The target is a bacterial protein from Cyanophyceae that contains a CdiA-CT RNase A domain. Its binding site spans helices, strands and loops and is rich in arginine and lysine. The binder is a helical miniprotein of 83 residues. All structures and outcomes described here are computed predictions, plausible but untested by experiment.

Target sequence: MLTHWKQSLAKSAGLLAVLTLVQSLYFTQSASAQCVPSNFSSNWLQRQEYLGGHTIDRHVGKSDQQLVDRLINAPRISAASTYSDLGTAATNIQAALRANRNRLNSWVLDAARGEKRAVNYRAREVVGRVASRPASMSNISNSRKLRAVMKKTAKGDCLLLTSYPAR

Starting binder sequence: QKKYKDLKESMKAYQENPGPATEEEKEEFMHQLMGDAIEAAGQAGGENSDAQMTDADFEKFIKENFPPEHQEFLREQYKKYKQ

Co-folded model of the target and the binder:
Amino acid sequence: MLTHWKQSLAKSAGLLAVLTLVQSLYFTQSASAQCVPSNFSSNWLQRQEYLGGHTIDRHVGKSDQQLVDRLINAPRISAASTYSDLGTAATNIQAALRANRNRLNSWVLDAARGEKRAVNYRAREVVGRVASRPASMSNISNSRKLRAVMKKTAKGDCLLLTSYPAR
Amino acid sequence: QKKYKDLKESMKAYQENPGPATEEEKEEFMHQLMGDAIEAAGQAGGENSDAQMTDADFEKFIKENFPPEHQEFLREQYKKYKQ
Repeated sequence: MLTHWKQSLAKSAGLLAVLTLVQSLYFTQSASAQCVPSNFSSNWLQRQEYLGGHTIDRHVGKSDQQLVDRLINAPRISAASTYSDLGTAATNIQAALRANRNRLNSWVLDAARGEKRAVNYRAREVVGRVASRPASMSNISNSRKLRAVMKKTAKGDCLLLTSYPAR
Repeated sequence: QKKYKDLKESMKAYQENPGPATEEEKEEFMHQLMGDAIEAAGQAGGENSDAQMTDADFEKFIKENFPPEHQEFLREQYKKYKQ
């Protein structure tokens, strides 16, 4: 009696494990086909940074003097730029990705892992400041333009590798 | 004319500053250069276009707009950007 019950549970547990595994494969494959998420979490930009992006570290909340110093210390870059703050960055990057959703979601299906895709966007508001050469406080302008660079991950979805206000 | 200006400025910044660079500077230069190149090559259709620069489009772009000594560098960076 007890032995028969345990054998029946083992058989049922084995069948459930197989079904669960198949469901996991389907969900994983479906998630990996999407570059622009249907919804953005409140910490989405911070998560991109945690996963390997450089937007916050390089391009958020920099002062005008920091932009000039960056041009001086990195003479091979042609511009240094910053979003005004984290909220402005997150809001406008997400708008850029939504505006390019179909393009990015199509691209990610055929892209090689590690491949990069840039998109441009002109925001409805000033998003930040751009320092240009010659490096000085007098060569810094507001910008409504931004660029976002997506990378296809090993999982087959996208990472925001970097984003910055553009010239 | 304006869509090539930023790319030319990125190349000029590199050309005028030979010598060692940090890995962070190299990464940032590559993002700016390749972003400028892709923008200049034309995300050519409007907002509703699925157009993307092909390898042939990029090759034509660099041959038409840059002297030979810079073309090989741009080919190398384009290959790296696609990886």

Each mutant carries two binder substitutions and is compared with the current lead, initially the starting design.

## E25D and E47D

Following E25D and E47D, the target is predicted to be bound less well than by the starting design. In helix 2, E25 forms a salt bridge with target R76 and hydrogen-bonds to its backbone. Aspartate loses both interactions, probably because it is shorter. Loop position 47 makes no steady contact in either form.

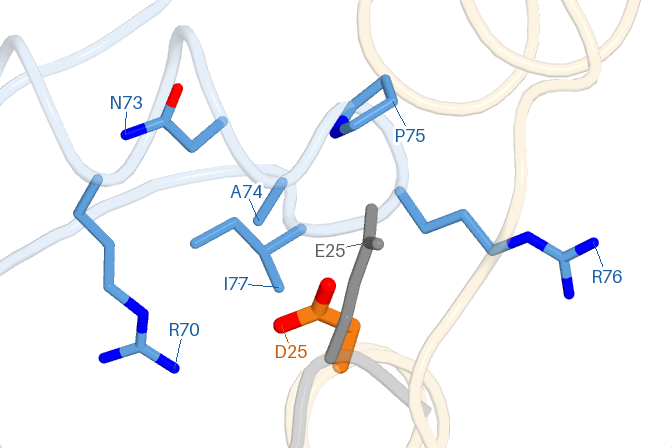
E25D near target A74 and R76, with the old side chain gray, the new one orange and target residues blue. Dashes in these pictures mark polar contacts in a single prediction; the text goes by what most predictions agree on, which may be fewer bonds.

## D6Q and A21Y

For D6Q and A21Y, the model expects binding to fall sharply. D6 in helix 1 pairs with target R167, and loop residue A21 rests against target R76. The mutant cannot be placed reliably, so lost charge and added bulk remain only possible causes.

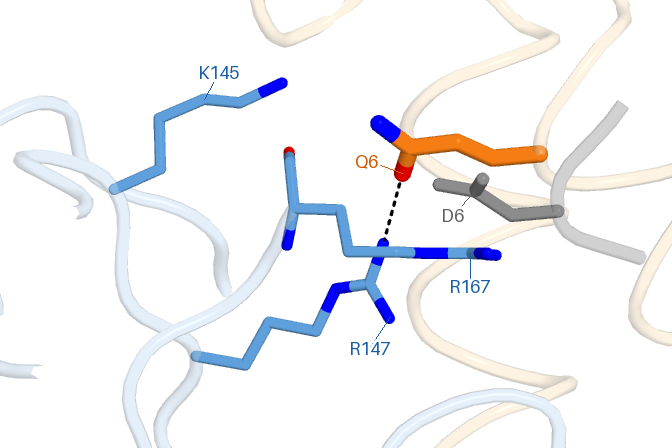
D6Q with target K145, R147 and R167.

## Y14F and G19E

Here Y14F and G19E are examined. Predicted binding is enhanced, and the mutant becomes the current lead. The ring at 14, in helix 1, still lies against target R76 without its hydroxyl, and loop position 19 keeps its backbone hydrogen bond to that arginine. Binder S10 gains bonds to the target backbone as several contacts with target R167 disappear. Neither substitution can be credited alone.

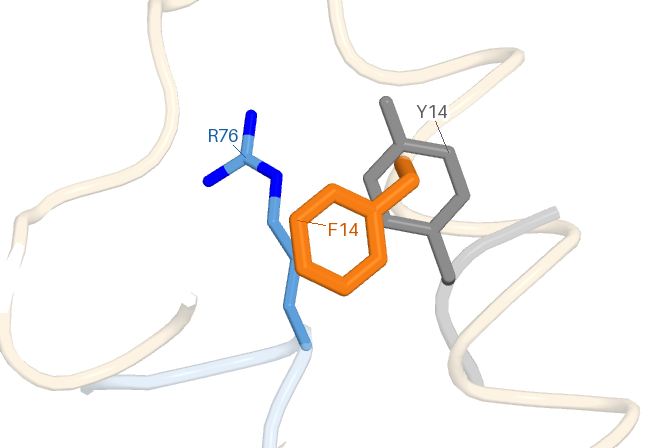
Y14F beside target R76.

## S10A and I38A

All told, the S10A and I38A mutant is predicted to bind more strongly, and both substitutions are carried forward. In helix 1, A10 trades hydrogen bonds to the backbone of target R76 and S78 for packing against them, which may suit a methyl group. In helix 2, A38 gives up isoleucine's contact with target A118.

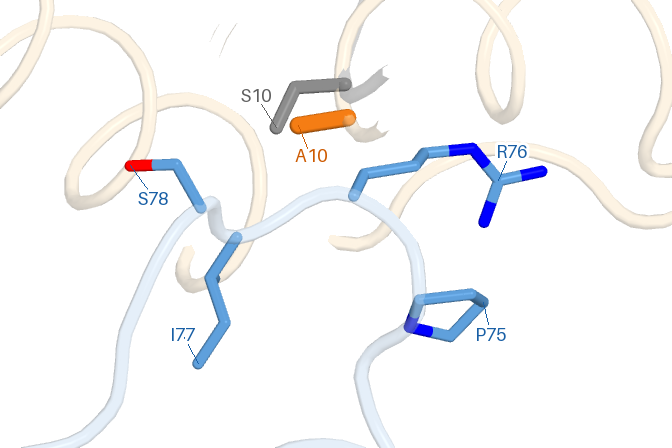
S10A beside target R76 and S78.

## A10S and E19K

Following A10S and E19K, modelled binding is weaker than the current lead's. Serine recovers its hydrogen bonds to target R76 and S78, while K19 keeps the backbone bond to that arginine. Together with the previous mutant, this suggests that packing serves position 10 better, although the charge reversal may contribute.

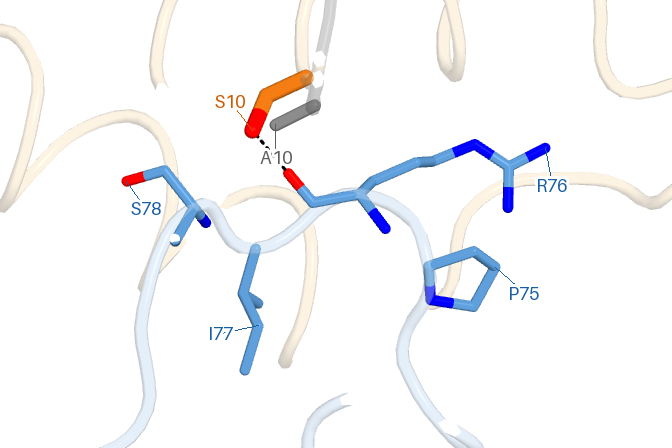
A10S beside target R76 and S78.

## F14E and E19N

For F14E and E19N, the model expects a large fall in binding. E14 gains a salt bridge to target R76 and N19 preserves the backbone bond, but binder A13 no longer touches that arginine. An aromatic face may support this patch better than a complementary charge.

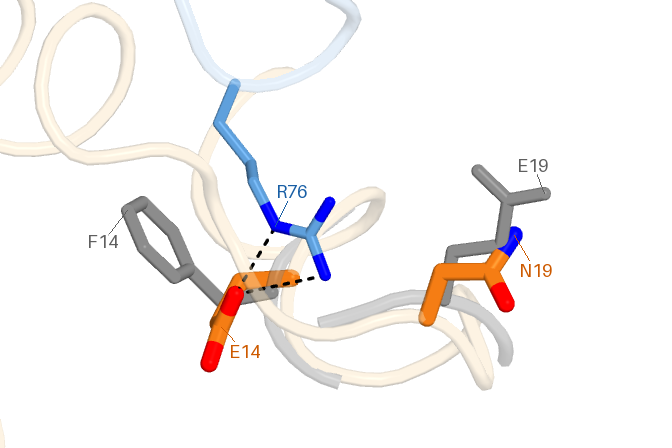
F14E and E19N around target R76.

## E19K and M53F

Here E19K is paired with M53F. Computed binding improves, giving a new lead. K19 retains the backbone bond to target R76, and loop position 53, previously without steady contact, only grazes target R117. The benefit may be indirect, since binder G35 and Q43 gain hydrogen bonds to target N120, and Q43 also to target R117.

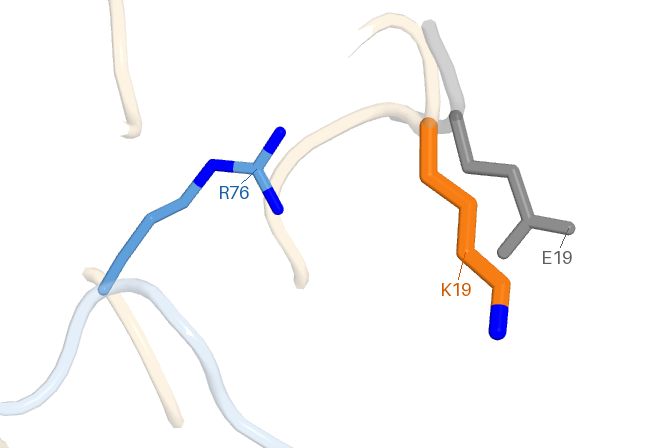
E19K beside target R76.

## M11I and A38I

Overall, the M11I and A38I mutant is predicted to bind far more weakly, with no dependable bound arrangement. In the lead, M11 in helix 1 makes no steady contact, and A38 brushes target R117, A118 and N120. Earlier designs accommodated I38, so crowding is an uncertain explanation; a branched residue at 11 might instead disturb the fold.

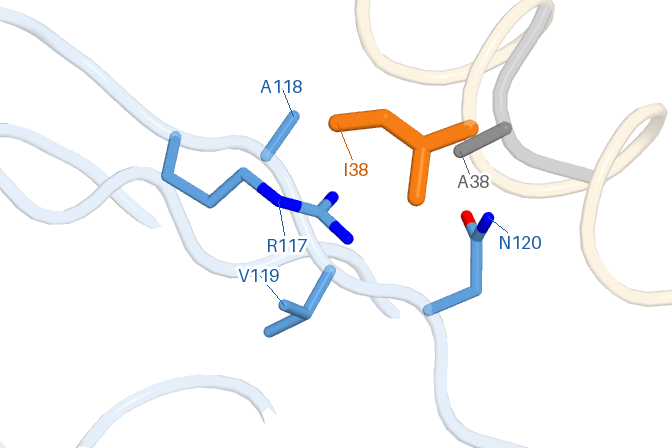
A38I laid onto the earlier pose, near target R117, A118 and N120.

## G35A and Q43D

Following G35A and Q43D, the target is expected to be bound about as well as by the current lead, which is retained. A35 in helix 2 adds packing against target R147, and loop residue D43 forms salt bridges with target R103 and R117. Binder Q32 loses a backbone bond to target R147, perhaps offsetting these gains.

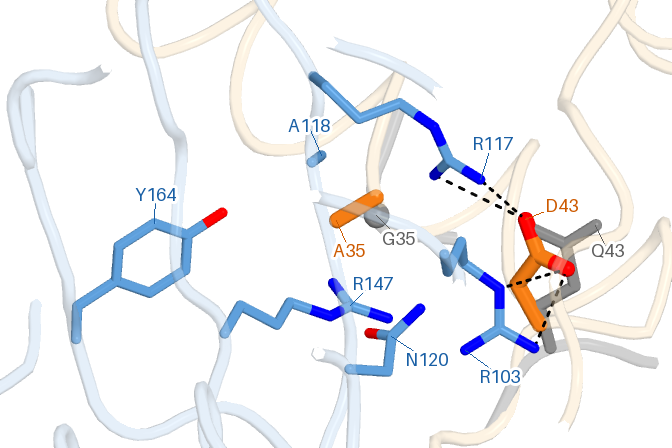
Q43D and G35A with target R103, R117, N120 and R147.

## D36E and Y81D

For D36E and Y81D, the model expects binding to fall. E36 in helix 2 preserves the salt bridge to target R147. In helix 4, D81 replaces tyrosine's packing against target K116 with a backbone hydrogen bond, making loss of the ring the likelier cause.

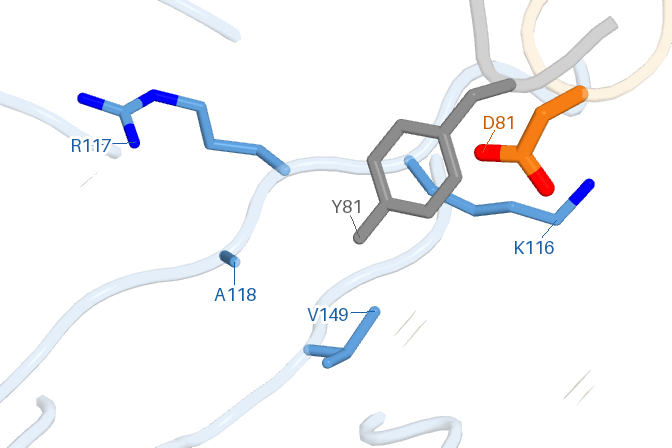
Y81D near target K116 and R117.

## F14A and G35A

Here F14A and G35A are examined. Predicted binding is greatly diminished. A14 still touches target R76, but binder A10 and A13 no longer do. A35 again meets target R147 and was tolerated alongside Q43D, so suspicion falls mainly on the missing phenyl ring.

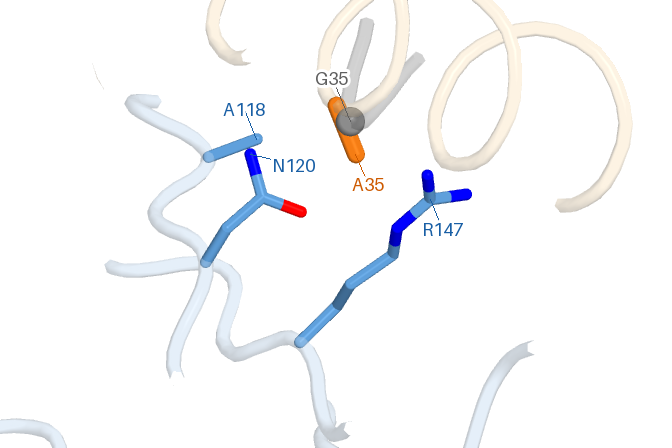
G35A near target N120 and R147.

## Q32I and K82R

Taken together, Q32I and K82R are predicted to weaken binding severely, leaving the binder's placement uncertain. Q32 in helix 2 hydrogen-bonds to target S78 and A79, which an isoleucine side chain cannot do. The exchange at 82, in helix 4 against target E115, is chemically milder but is not tested alone.

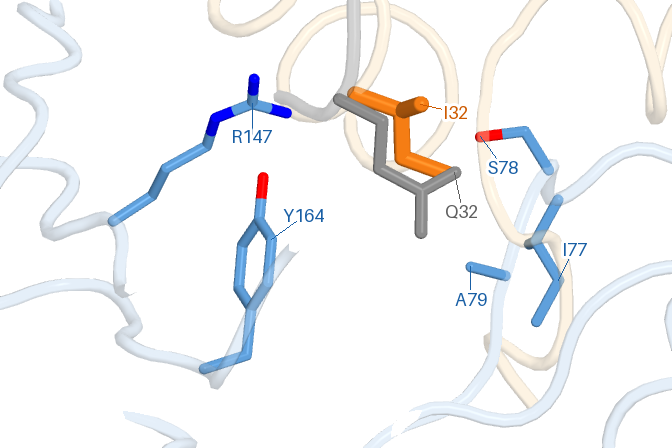
Q32I laid onto the earlier pose, near target S78, A79 and Y164.

## S49F and D50W

Following S49F and D50W, the target is expected to be bound far less well, and no reliable complex emerges. In the lead, these loop residues lie by target N102, with S49 also skimming target R103. Two large aromatics may fit poorly against this polar surface or distort the loop.

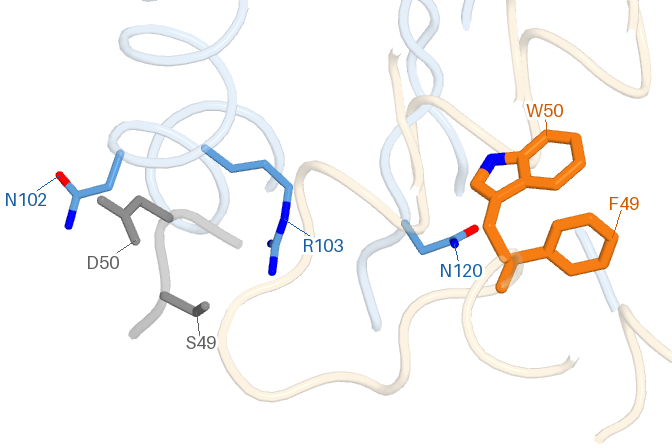
S49F and D50W laid onto the earlier pose, near target N102 and R103.

## E28R and E39Y

For E28R and E39Y, the model expects binding to decline, and the binder docks differently. Both helix 2 glutamates lose their salt bridges, E28 to target R58 and R70, and E39 to target K145 and R147. R28 finds no steady partner, plausibly through repulsion, and Y39's new hydrogen bonds to target W107 and E115 appear not to compensate.

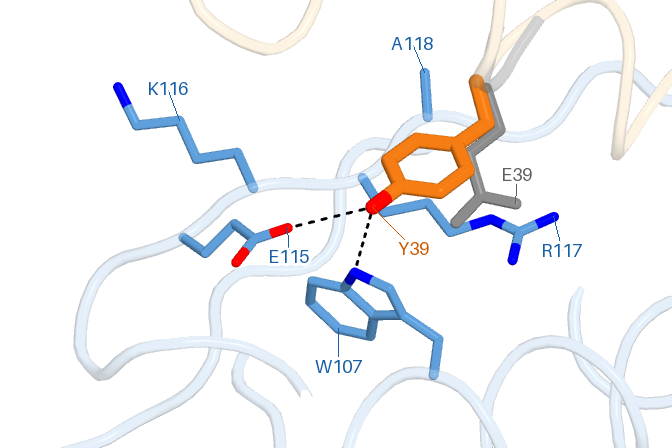
E39Y near target W107 and E115, with the old binder laid onto the new pose.

## F14D and Y81E

Here F14D and Y81E are examined. Modelled binding is much reduced. D14 forms a salt bridge with target R76 and E81 still meets target K116, but binder Q32 and Q43 lose backbone hydrogen bonds. As with F14E, charge seems a poor replacement for a ring, although this mutant removes two rings.

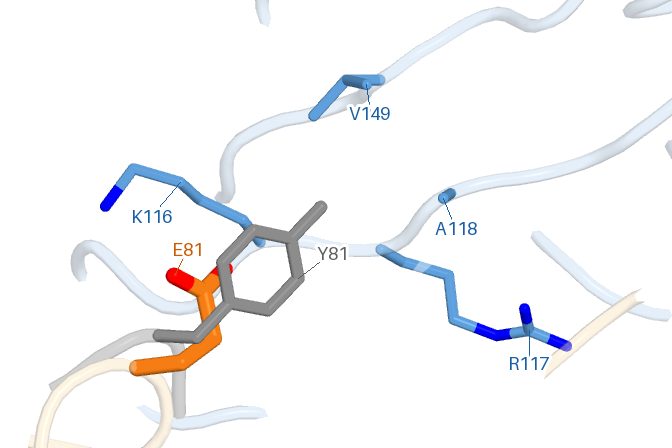
Y81E near target K116 and R117.

## A13W and Y81D

All told, the A13W and Y81D mutant binds far more weakly in the model. W13 in helix 1 keeps alanine's contacts with target P75 and R76 and adds a backbone bond, while D81 scarcely reaches target K116. Losing the tyrosine may again matter, but the contacts do not explain the size of the drop.

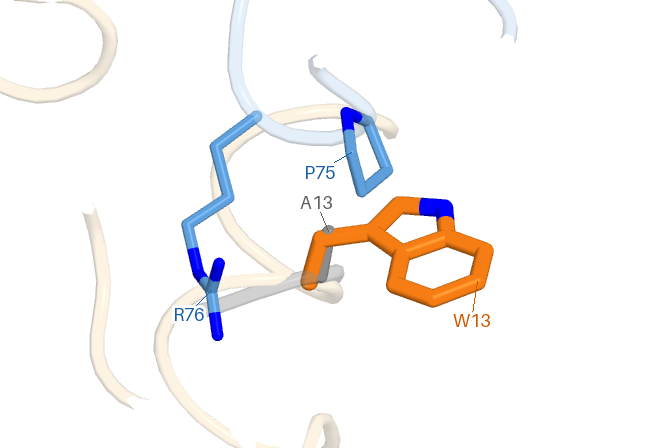
A13W beside target P75 and R76.

## L7H and E25Y

Following L7H and E25Y, predicted binding is far poorer than the current lead's, with no trustworthy pose. Tyrosine cannot reproduce E25's salt bridge to target R76. L7 in helix 1 makes only glancing contact with target S78, so histidine there might act through the binder's own packing.

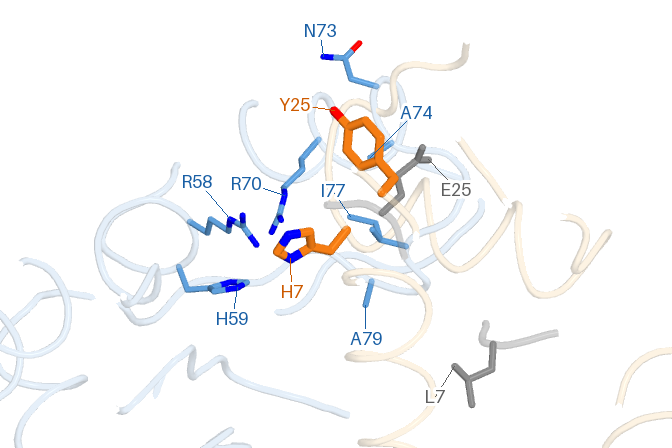
E25Y and L7H laid onto the earlier pose, with target R70, A74 and I77.

## Y81W and K82R

For Y81W and K82R, the model expects binding to drop steeply, and the pose changes. Position 81 leaves target K116 for target N120, Y121 and R122, while position 82 moves from target E115 to target K145. Conserving aromaticity and charge is apparently insufficient here.

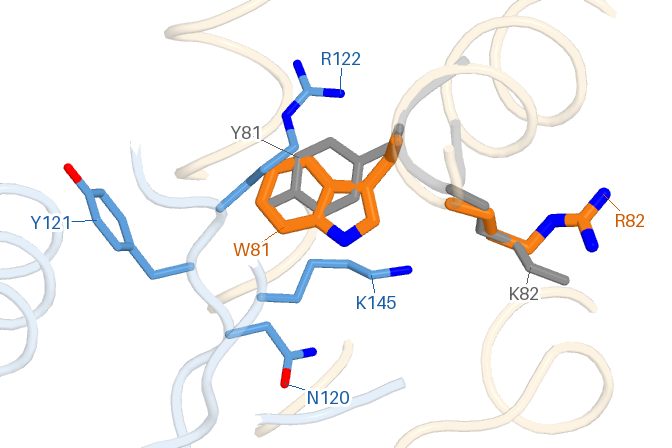
Y81W and K82R near target Y121, R122 and K145, with the old binder laid onto the new pose.

## The preferred design and its interface

The best design is the lead obtained with E19K and M53F. It differs from the start by S10A, Y14F, G19K, I38A and M53F, and is predicted to bind far better, through a confidently modelled interface.

Final binder sequence: QKKYKDLKEAMKAFQENPKPATEEEKEEFMHQLMGDAAEAAGQAGGENSDAQFTDADFEKFIKENFPPEHQEFLREQYKKYKQ

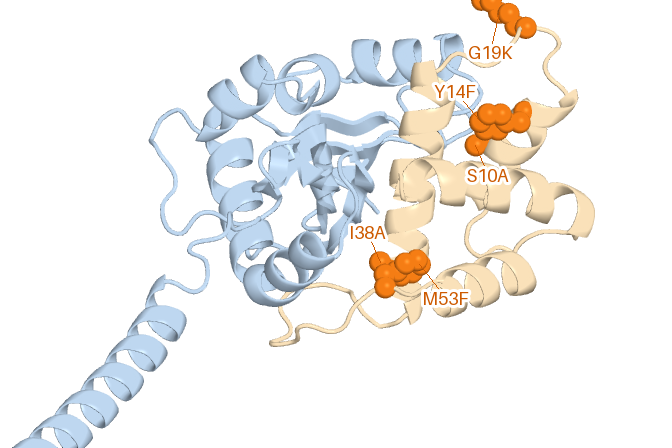
The final complex, with the target pale blue, the binder pale orange and side chains that differ from the start as orange spheres.

Because substitutions come in pairs, preferences at single positions are inferences. The predictions favor a binder that surrounds target R76 with small residues at 10 and 13, phenylalanine at 14 and a full-length glutamate at 25. Position 19 binds through its backbone and accepts varied side chains. Along helix 2, they favor acidic E24, E28, D36 and E39 facing target R58, R70, K145 and R147, with Q32 supplying hydrogen bonds to target S78 and A79. In helix 4, Y81 and K82 are preferred against target K116 and E115.

The predictions disfavor shortening E25, removing the helix 2 charges, making position 32 hydrophobic and placing bulky aromatics at 49 and 50. They also disfavor acids in place of the rings at 14 and 81, even though both face positively charged target residues.